Side-chain chemistry of a minibinder against a STAS/SEC14 domain-containing protein

A surface that mixes serine and threonine hydroxyls with exposed hydrophobic side chains poses a double problem: a binder must cover the nonpolar groups while compensating the polar ones for the water they lose. The site considered here, on a STAS/SEC14 domain-containing protein from Flavobacteriaceae, is such a surface. All structures and binding effects described are computed predictions, not experimental observations.

The target sequence is: MKEHKLSFGTILILKPNLAEVIIDEGIVMNEVMVDLYHDFLLSHLEAPFSLIINKKNSYTYTFEAQKIIASLPQIHSMAVLVGSSGALMSTETLIKINEASDWNIKLFRTRPEALEWIESHHEYSLT

The starting minibinder, of 63 residues, is: MEERVREIKERVRRSPNPIGFKEALQWLDYFYSIGDEEGARRFAEYIEEYLDEDEEELRRAAQ

Predicted structure:
């Protein structure tokens, strides 16, 4: 596991094709931050890769960032850790507006459940 | 629809976690501003469902 600090959050590389993303408290993710985030993923992970989106901190997206946050075709699946009704609603809003993209995304209350889903779901795509 | 949007925003302001509604409110405002009545209605109902749940939780906590 290797930890990388960005100006808006932390990314933990768990496997060559798996990362955990933790955005800092109070961040408003904009298009520039999303671009930096995507560049980081593409340069540090082997595609296709999966993500754990850990929403333990309260953060939001600008209107334009909501449209592009998960637009990378290299993303195989996303497990979202939600611990509050706000994180749940924010996540469901993003899914709702991007429903035509058919994201492979699921919400979890605990990190072990999220890891289990990703590993059972992703294990053959590594080959 | 204008009065409905105003009431929704007031209810969000009183919610225990107003920031969780930010993205959904942006879309409600957007659909309303471009005259997409169906989009605005769908998002108003969506937000109202969450507000109903929050307000019920507050009532239960007060008992």
């Amino acid at each position: 596991m290797k930890e990388h600090k960005l100006s808006f959050g932390t990314i933990l590389i768990l496997k060559p094709n798996l990362a955990e993303v933790i955005i800092d408290e109070g961040i408003v993710m904009n298009e520039v931050m999303v671009d930096l985030y995507h560049d980081f993923l593409l340069s540090h992970l082997e595609a296709p890769f999966s993500l754990i989106i850990n929403k333990k901190n309260s953060y939001t997206y600008t209107f334009e960032a909501q449209k592009i946050i998960a637009s990378l075709p290299q993303i195989h699946s996303m497990a979202v850790l939600v611990g509050s009704s706000g994180a749940l609603m924010s996540t469901e809003t993003l899914i709702k507006i991007n429903e035509a993209s058919d994201w492979n995304i699921k919400l979890f209350r605990t990190r072990p459940e999220a890891l289990e889903w990703i590993e059972s779901h992703h294990e053959y795509s590594l080959t | 629809m204008e009065e409905r949007v105003r009431e929704i925003k007031e209810r969000v302001r009183r919610s225990p976690n107003p920031i969780g509604f930010k993205e959904a409110l942006q879309w409600l405002d957007y659909f309303y501003s471009i005259g997409d009545e169906e989009g605005a209605r769908r998002f108003a109902e969506y937000i109202e469902e969450y507000l109903d749940e929050d307000e019920e939780e507050l009532r239960r906590a007060a008992q």

Initially, the binder's second helix lies against target Thr60, Phe63 and Gln66, and its third against target Met89, Glu92, Thr93 and Lys96. Each mutant is made from, and compared with, the best design so far, called the reference.

The first mutant has leucine in place of Ile19, methionine in place of Gln26 and lysine in place of Tyr46, together predicted to enhance affinity. On the second helix, Leu19 reaches beyond target Thr60 to Gly26, Ser58 and Tyr59, and its backbone hydrogen-bonds to target Ser58 and Thr60. Binder Met26 gives up a hydrogen bond to target Gln66, while Lys46, on the third helix, trades the tyrosine's hydrogen bonds for a salt bridge with target Glu92. No mutation can be credited alone, and all three enter the reference.

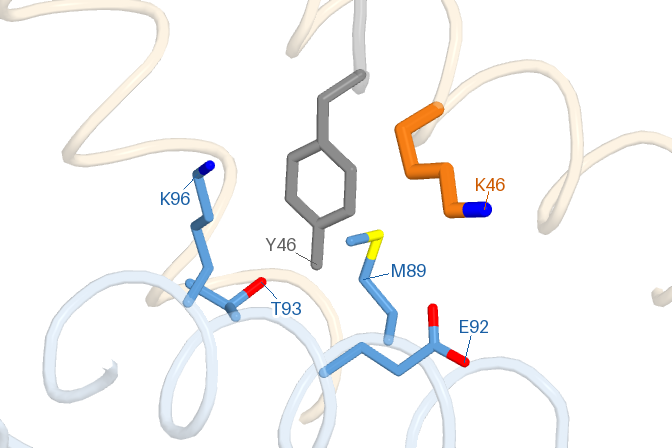
Lysine in place of Tyr46 is shown near target Met89, Glu92, Thr93 and Lys96, with the old side chain gray, the new one orange and target residues blue. Throughout, dashed lines are the polar contacts of just the one model drawn; the text goes by what most predictions agree on, which may be fewer bonds.

Phenylalanine in place of Gly20, glutamine in place of Glu23 and isoleucine in place of Tyr50 make for a much worse predicted binder. Binder Phe20 packs widely but loses the glycine's backbone hydrogen bond to target Ser90, and bonds from the other two positions to target Thr60 and Glu92 disappear. Added packing apparently cannot repay these polar losses.

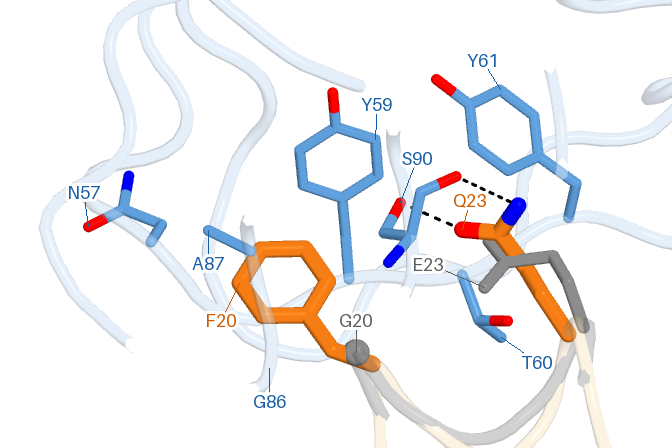
Glutamine in place of Glu23 and phenylalanine in place of Gly20 appear with target Tyr59, Thr60, Gly86 and Ser90.

With glutamate in place of Asn17, proline in place of Leu19 and aspartate in place of Gly20, modelled binding seems far weaker than that of the reference. Binder positions 17, in a loop, and 19 both let go of target Ser58 and find no lasting partner, while Asp20 lacks the backbone bond to target Ser90. Proline's missing amide hydrogen may contribute.

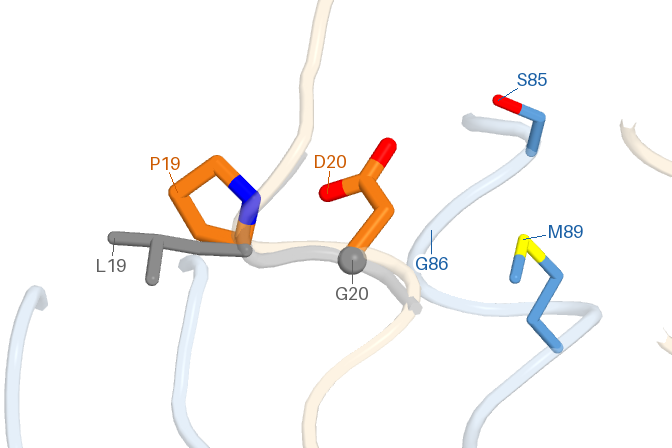
Aspartate in place of Gly20 and proline in place of Leu19 appear with target Ser85, Gly86 and Met89, the old binder overlaid on the new pose.

Carrying serine in place of Leu19, the binder is expected to be much weaker than the reference. Serine only grazes the target loop from Ser58 to Thr60, which leucine covers, and binder Glu23 loses its hydrogen bond to target Thr60. A small polar side chain probably offers too little surface to seat this end of the helix.

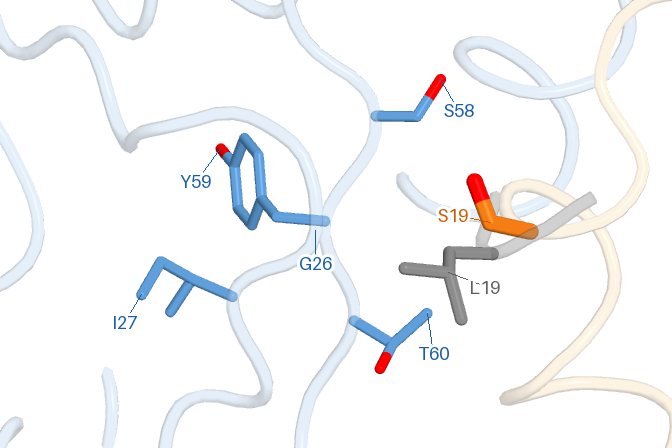
Serine in place of Leu19 is drawn with target Gly26, Ser58, Tyr59 and Thr60.

With asparagine in place of Lys22, histidine in place of Met26 and tyrosine in place of Ile47, the predicted hold on the target is far weaker. Binder His26 gains hydrogen bonds to target Tyr61 and Gln66, and Tyr47 still meets target Met89. However, the binder shifts, its residue 22 nearly leaves target Thr60, and its Asn17 releases target Ser58, which may outweigh the gains.

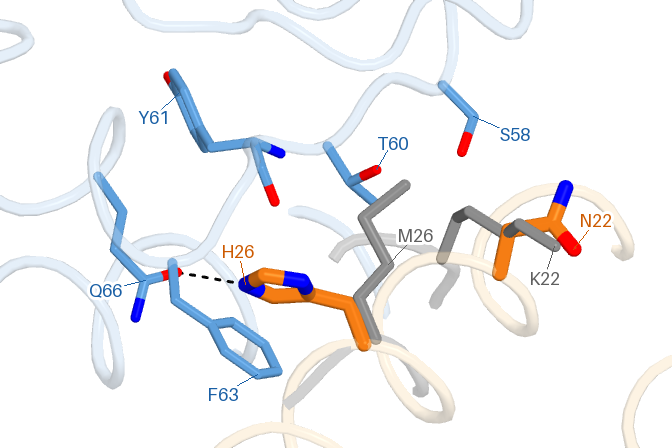
Histidine in place of Met26 and asparagine in place of Lys22 appear with target Thr60, Tyr61, Phe63 and Gln66, the old binder overlaid on the new pose.

Glycine in place of Pro18, valine in place of Phe21 and asparagine in place of Lys46 amount to a roughly neutral change in computed affinity. Binder Val21 keeps target Met89 but leaves Ser85 and Gly86, and the salt bridge to target Glu92 is lost. New packing by binder Trp27, Tyr30 and Phe43 may compensate. The mutations are not retained.

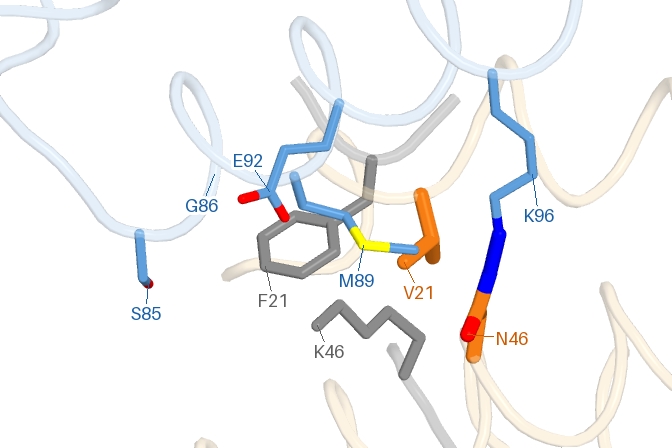
Valine in place of Phe21 and asparagine in place of Lys46 appear with target Gly86, Met89, Glu92 and Lys96.

Leucine in place of Phe21, glutamate in place of Met26 and valine in place of Asp54 make for a far worse binder in the model. No reliable arrangement of the complex emerges, so contacts cannot explain the result, although valine could not reproduce any side-chain hydrogen bond from the aspartate to target Ser85.

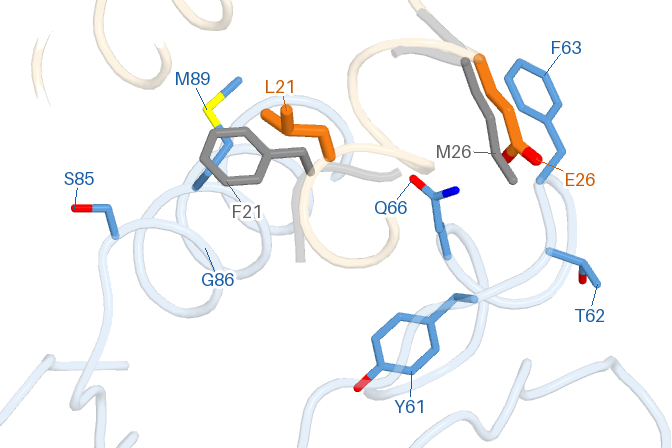
Glutamate in place of Met26 and leucine in place of Phe21 appear with target Phe63, Gln66, Gly86 and Met89.

The mutant with tyrosine in place of Leu19 is predicted to bind far less strongly than the reference. The ring touches the same target residues as leucine, but the backbone bond to target Thr60 is lost, and binder Ile47 leaves target Met89. A larger, flat side chain may keep the backbone from settling against the loop.

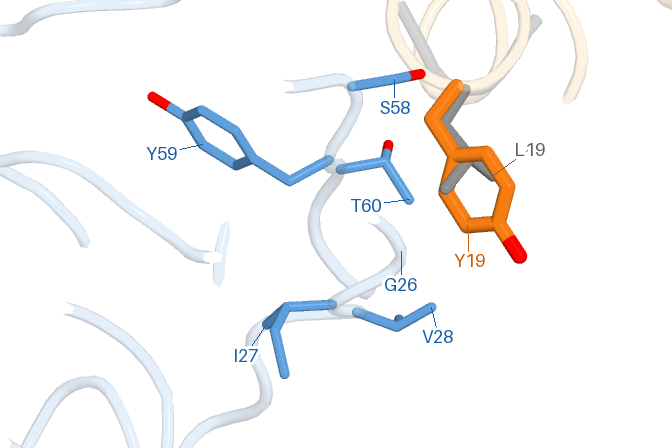
Tyrosine in place of Leu19 is drawn with target Gly26, Ser58, Tyr59 and Thr60.

Carrying aspartate in place of Glu23, the design is computed to be a much weaker binder. Aspartate keeps the charge and the hydrogen-bond partners, but no longer packs against target Tyr61, and binder Leu19 loses its backbone bond to target Ser58. Reaching the same partners with a shorter side chain plausibly pulls the helix out of position.

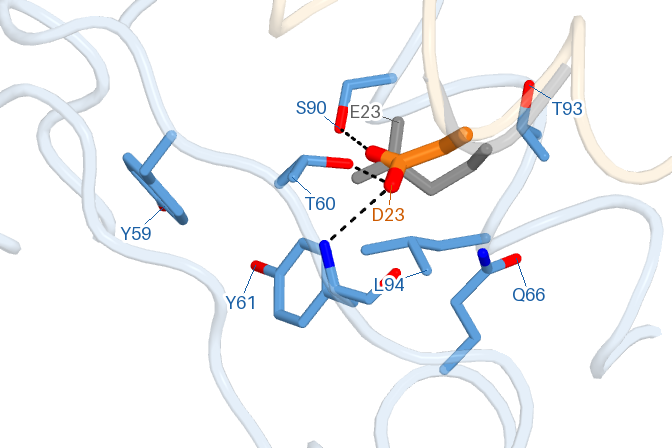
Aspartate in place of Glu23 is shown among target Thr60, Tyr61, Gln66, Ser90 and Thr93.

With alanine in place of Gly20, the modelled hold on the target is far weaker, and the binder cannot be placed with confidence. In the reference, this glycine approaches closely enough to form a backbone-to-backbone hydrogen bond with target Ser90. There is probably no room for even a methyl group without disturbing that approach.

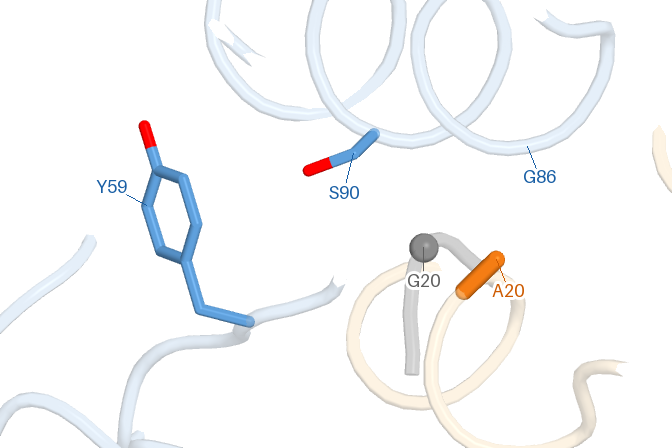
Alanine in place of Gly20 is drawn with target Tyr59, Gly86 and Ser90.

Phenylalanine in place of Tyr50 is predicted to reduce affinity sharply. The ring still rests on target Ser85, Leu88 and Met89, but hydrogen bonds to target Glu92 and Ser85 vanish, as do the backbone bonds of binder Leu19. Removing the hydroxyl thus seems to unsettle the interface well beyond the third helix.

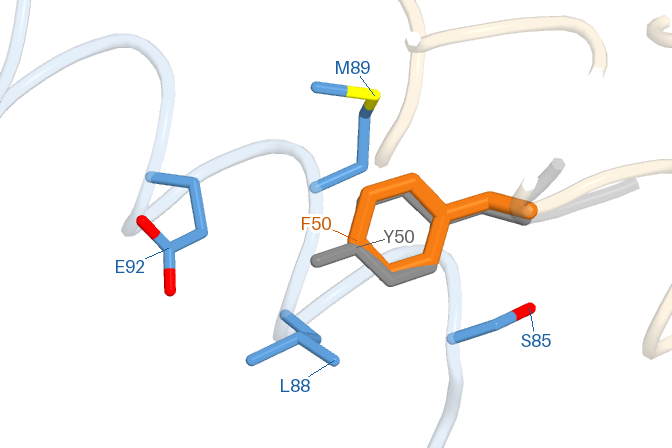
Phenylalanine in place of Tyr50 is shown with target Ser85, Leu88, Met89 and Glu92.

Asparagine in place of Glu23, phenylalanine in place of Lys46 and valine in place of Glu53 make for a worse predicted binder. Binder Asn23 lacks the hydrogen bonds to target Thr60 and Ser90. Binder Phe46 exchanges the salt bridge for broader packing, reaching target Thr93 and Lys96, which may soften the loss.

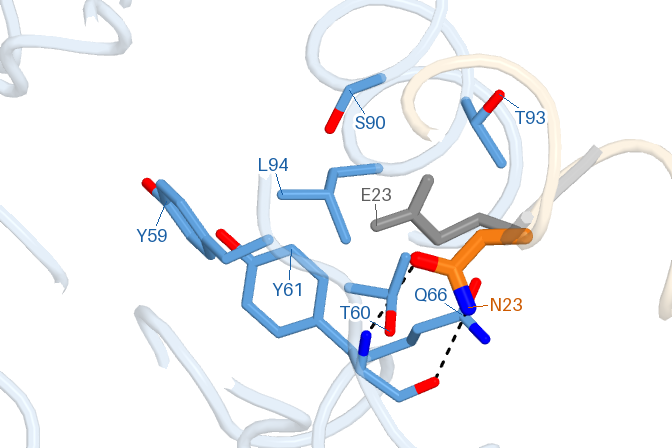
Asparagine in place of Glu23 is shown among target Thr60, Tyr61, Gln66 and Ser90.

With leucine in place of Ile47, the binder appears in the model to bind more strongly than the reference. Either isomer contacts target Met89, but further along the third helix Glu53 now packs against target Ser85 and binder Glu57 hydrogen-bonds to it. Moving the side-chain branch may let the helix settle differently. The gain comes despite losing the salt bridge from binder Lys46 and the bond from binder Glu23 to target Tyr61. This mutant becomes the reference.

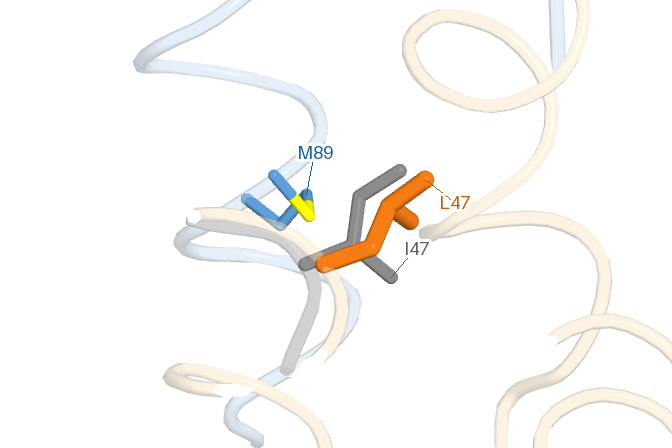
Leucine in place of Ile47 is drawn beside target Met89.

Carrying valine in place of Asn17, histidine in place of Lys22 and phenylalanine in place of Leu47, the binder is expected to be far weaker than the new reference. Valine cannot replace the asparagine's hydrogen bonds to target Ser58 and Ser84. Although Phe47 stays on target Met89, the binder moves, and its residues 19 and 22 come off target Thr60. The individual effects cannot be separated.

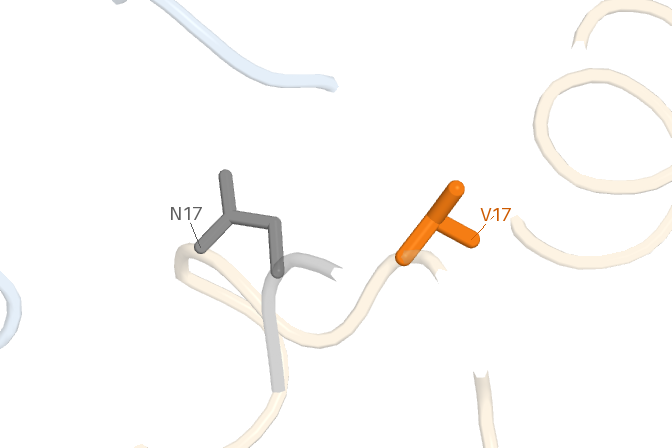
Valine in place of Asn17 is shown with the old binder overlaid on the new pose and no target residue near enough to draw.

With phenylalanine in place of Glu23, the computed hold on the target is much weaker. The ring reaches target Leu94 but cannot hydrogen-bond to target Thr60 and Ser90, and binder Asn17 loses its bond to target Ser84. These hydroxyls appear to need a polar partner more than hydrophobic cover.

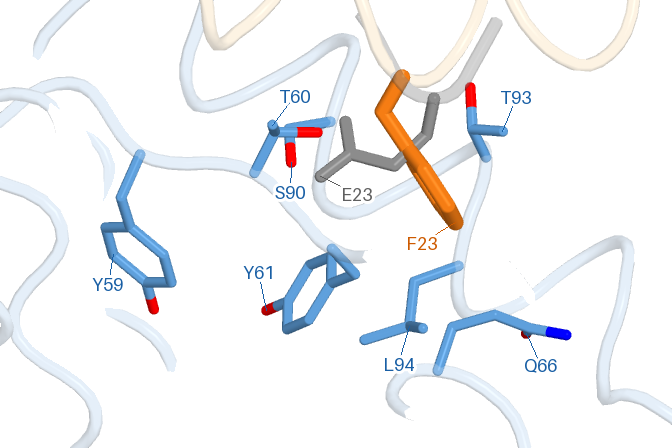
Phenylalanine in place of Glu23 is shown among target Thr60, Tyr61, Ser90 and Leu94.

Isoleucine in place of Phe21, methionine in place of Leu47 and arginine in place of Glu57 greatly reduce predicted affinity. The mutations alter side chains resting on target Met89 and reverse the charge facing target Ser85, but without a dependable model of the complex the cause remains open.

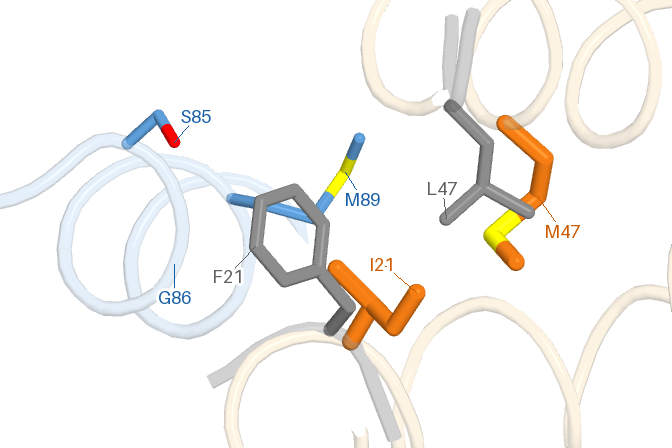
Isoleucine in place of Phe21 and methionine in place of Leu47 appear with target Ser85, Gly86 and Met89.

Tyrosine in place of Phe21 makes for a worse binder in the prediction. The ring keeps its contacts with target Gly86 and Met89, yet binder Glu53 and Glu57 both leave target Ser85. Accommodating the added hydroxyl may nudge the third helix away.

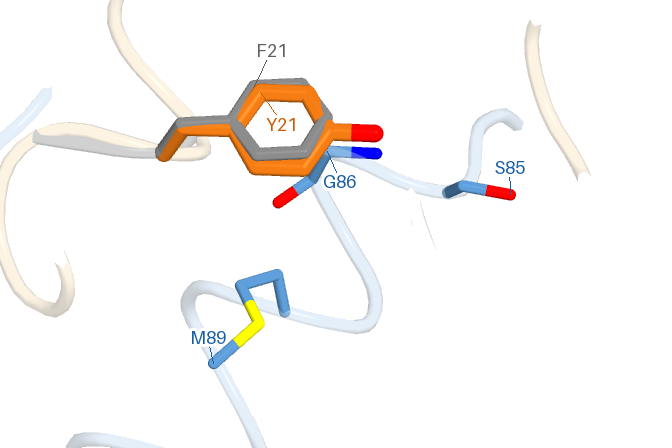
Tyrosine in place of Phe21 is drawn with target Ser85, Gly86 and Met89.

With glycine in place of Leu19, isoleucine in place of Ala24 and serine in place of Glu53, modelled binding seems far weaker than that of the reference. The bound geometry is too uncertain to interpret, though losing the leucine's cover of the target loop and crowding target Met89 with isoleucine are both plausible causes.

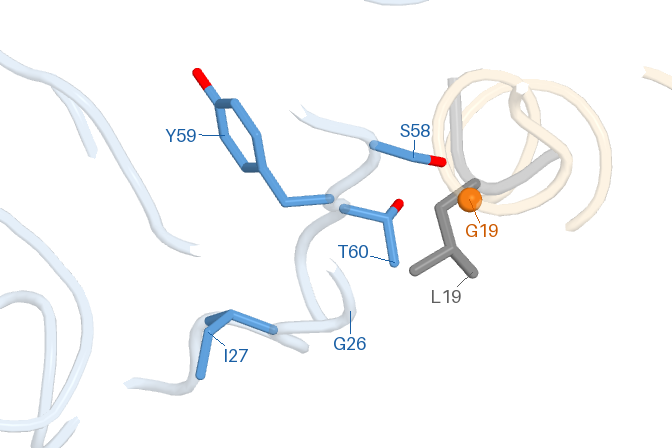
Glycine in place of Leu19 appears with target Gly26, Ser58, Tyr59 and Thr60, the mutant overlaid on the earlier design's pose.

The best design overall therefore has leucine in place of Ile19, methionine in place of Gln26, lysine in place of Tyr46 and leucine in place of Ile47. Its interface is confidently modelled, and it is predicted to bind far better than the starting design.

Its sequence is: MEERVREIKERVRRSPNPLGFKEALMWLDYFYSIGDEEGARRFAEKLEEYLDEDEEELRRAAQ

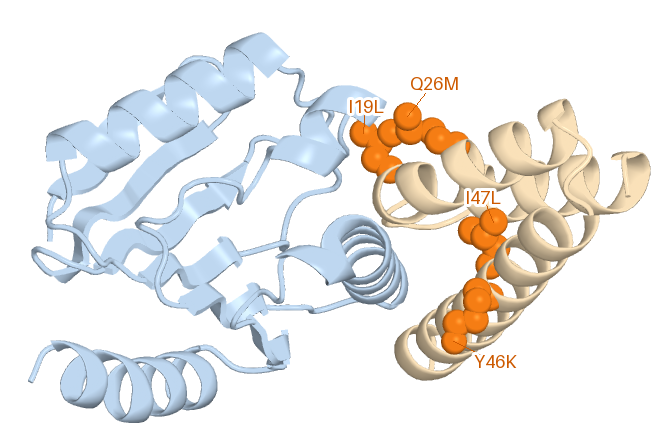
The whole final complex shows the target in pale blue and the binder in pale orange, with side chains that differ from the start as orange spheres.

The predictions favor a binder whose second helix begins snugly against the target's Ser58 to Thr60 loop and Ser90. Binder position 19 suits leucine rather than small, polar serine or aromatic tyrosine. Position 20 calls for glycine, and position 23 for glutamate, whose length and polarity both seem to matter in bridging target Thr60 and Ser90. Binder Asn17 adds hydrogen bonds nearby, and Met26 and Trp27 cover target Phe63, although none of these is tested alone.

Around target Met89, the predictions favor leucine over isoleucine at binder position 47 and phenylalanine over tyrosine at 21, where valine is tolerated in one combination. Tyrosine is preferred to phenylalanine at 50, though its bond to target Glu92 is absent from the best design, and a salt bridge from position 46 appears dispensable. Acidic residues at binder positions 53, 54 and 57 complete the interface at target Ser85. The predictions chiefly disfavor adding bulk where the backbones meet and exchanging well-placed hydrogen bonds for more hydrophobic contact.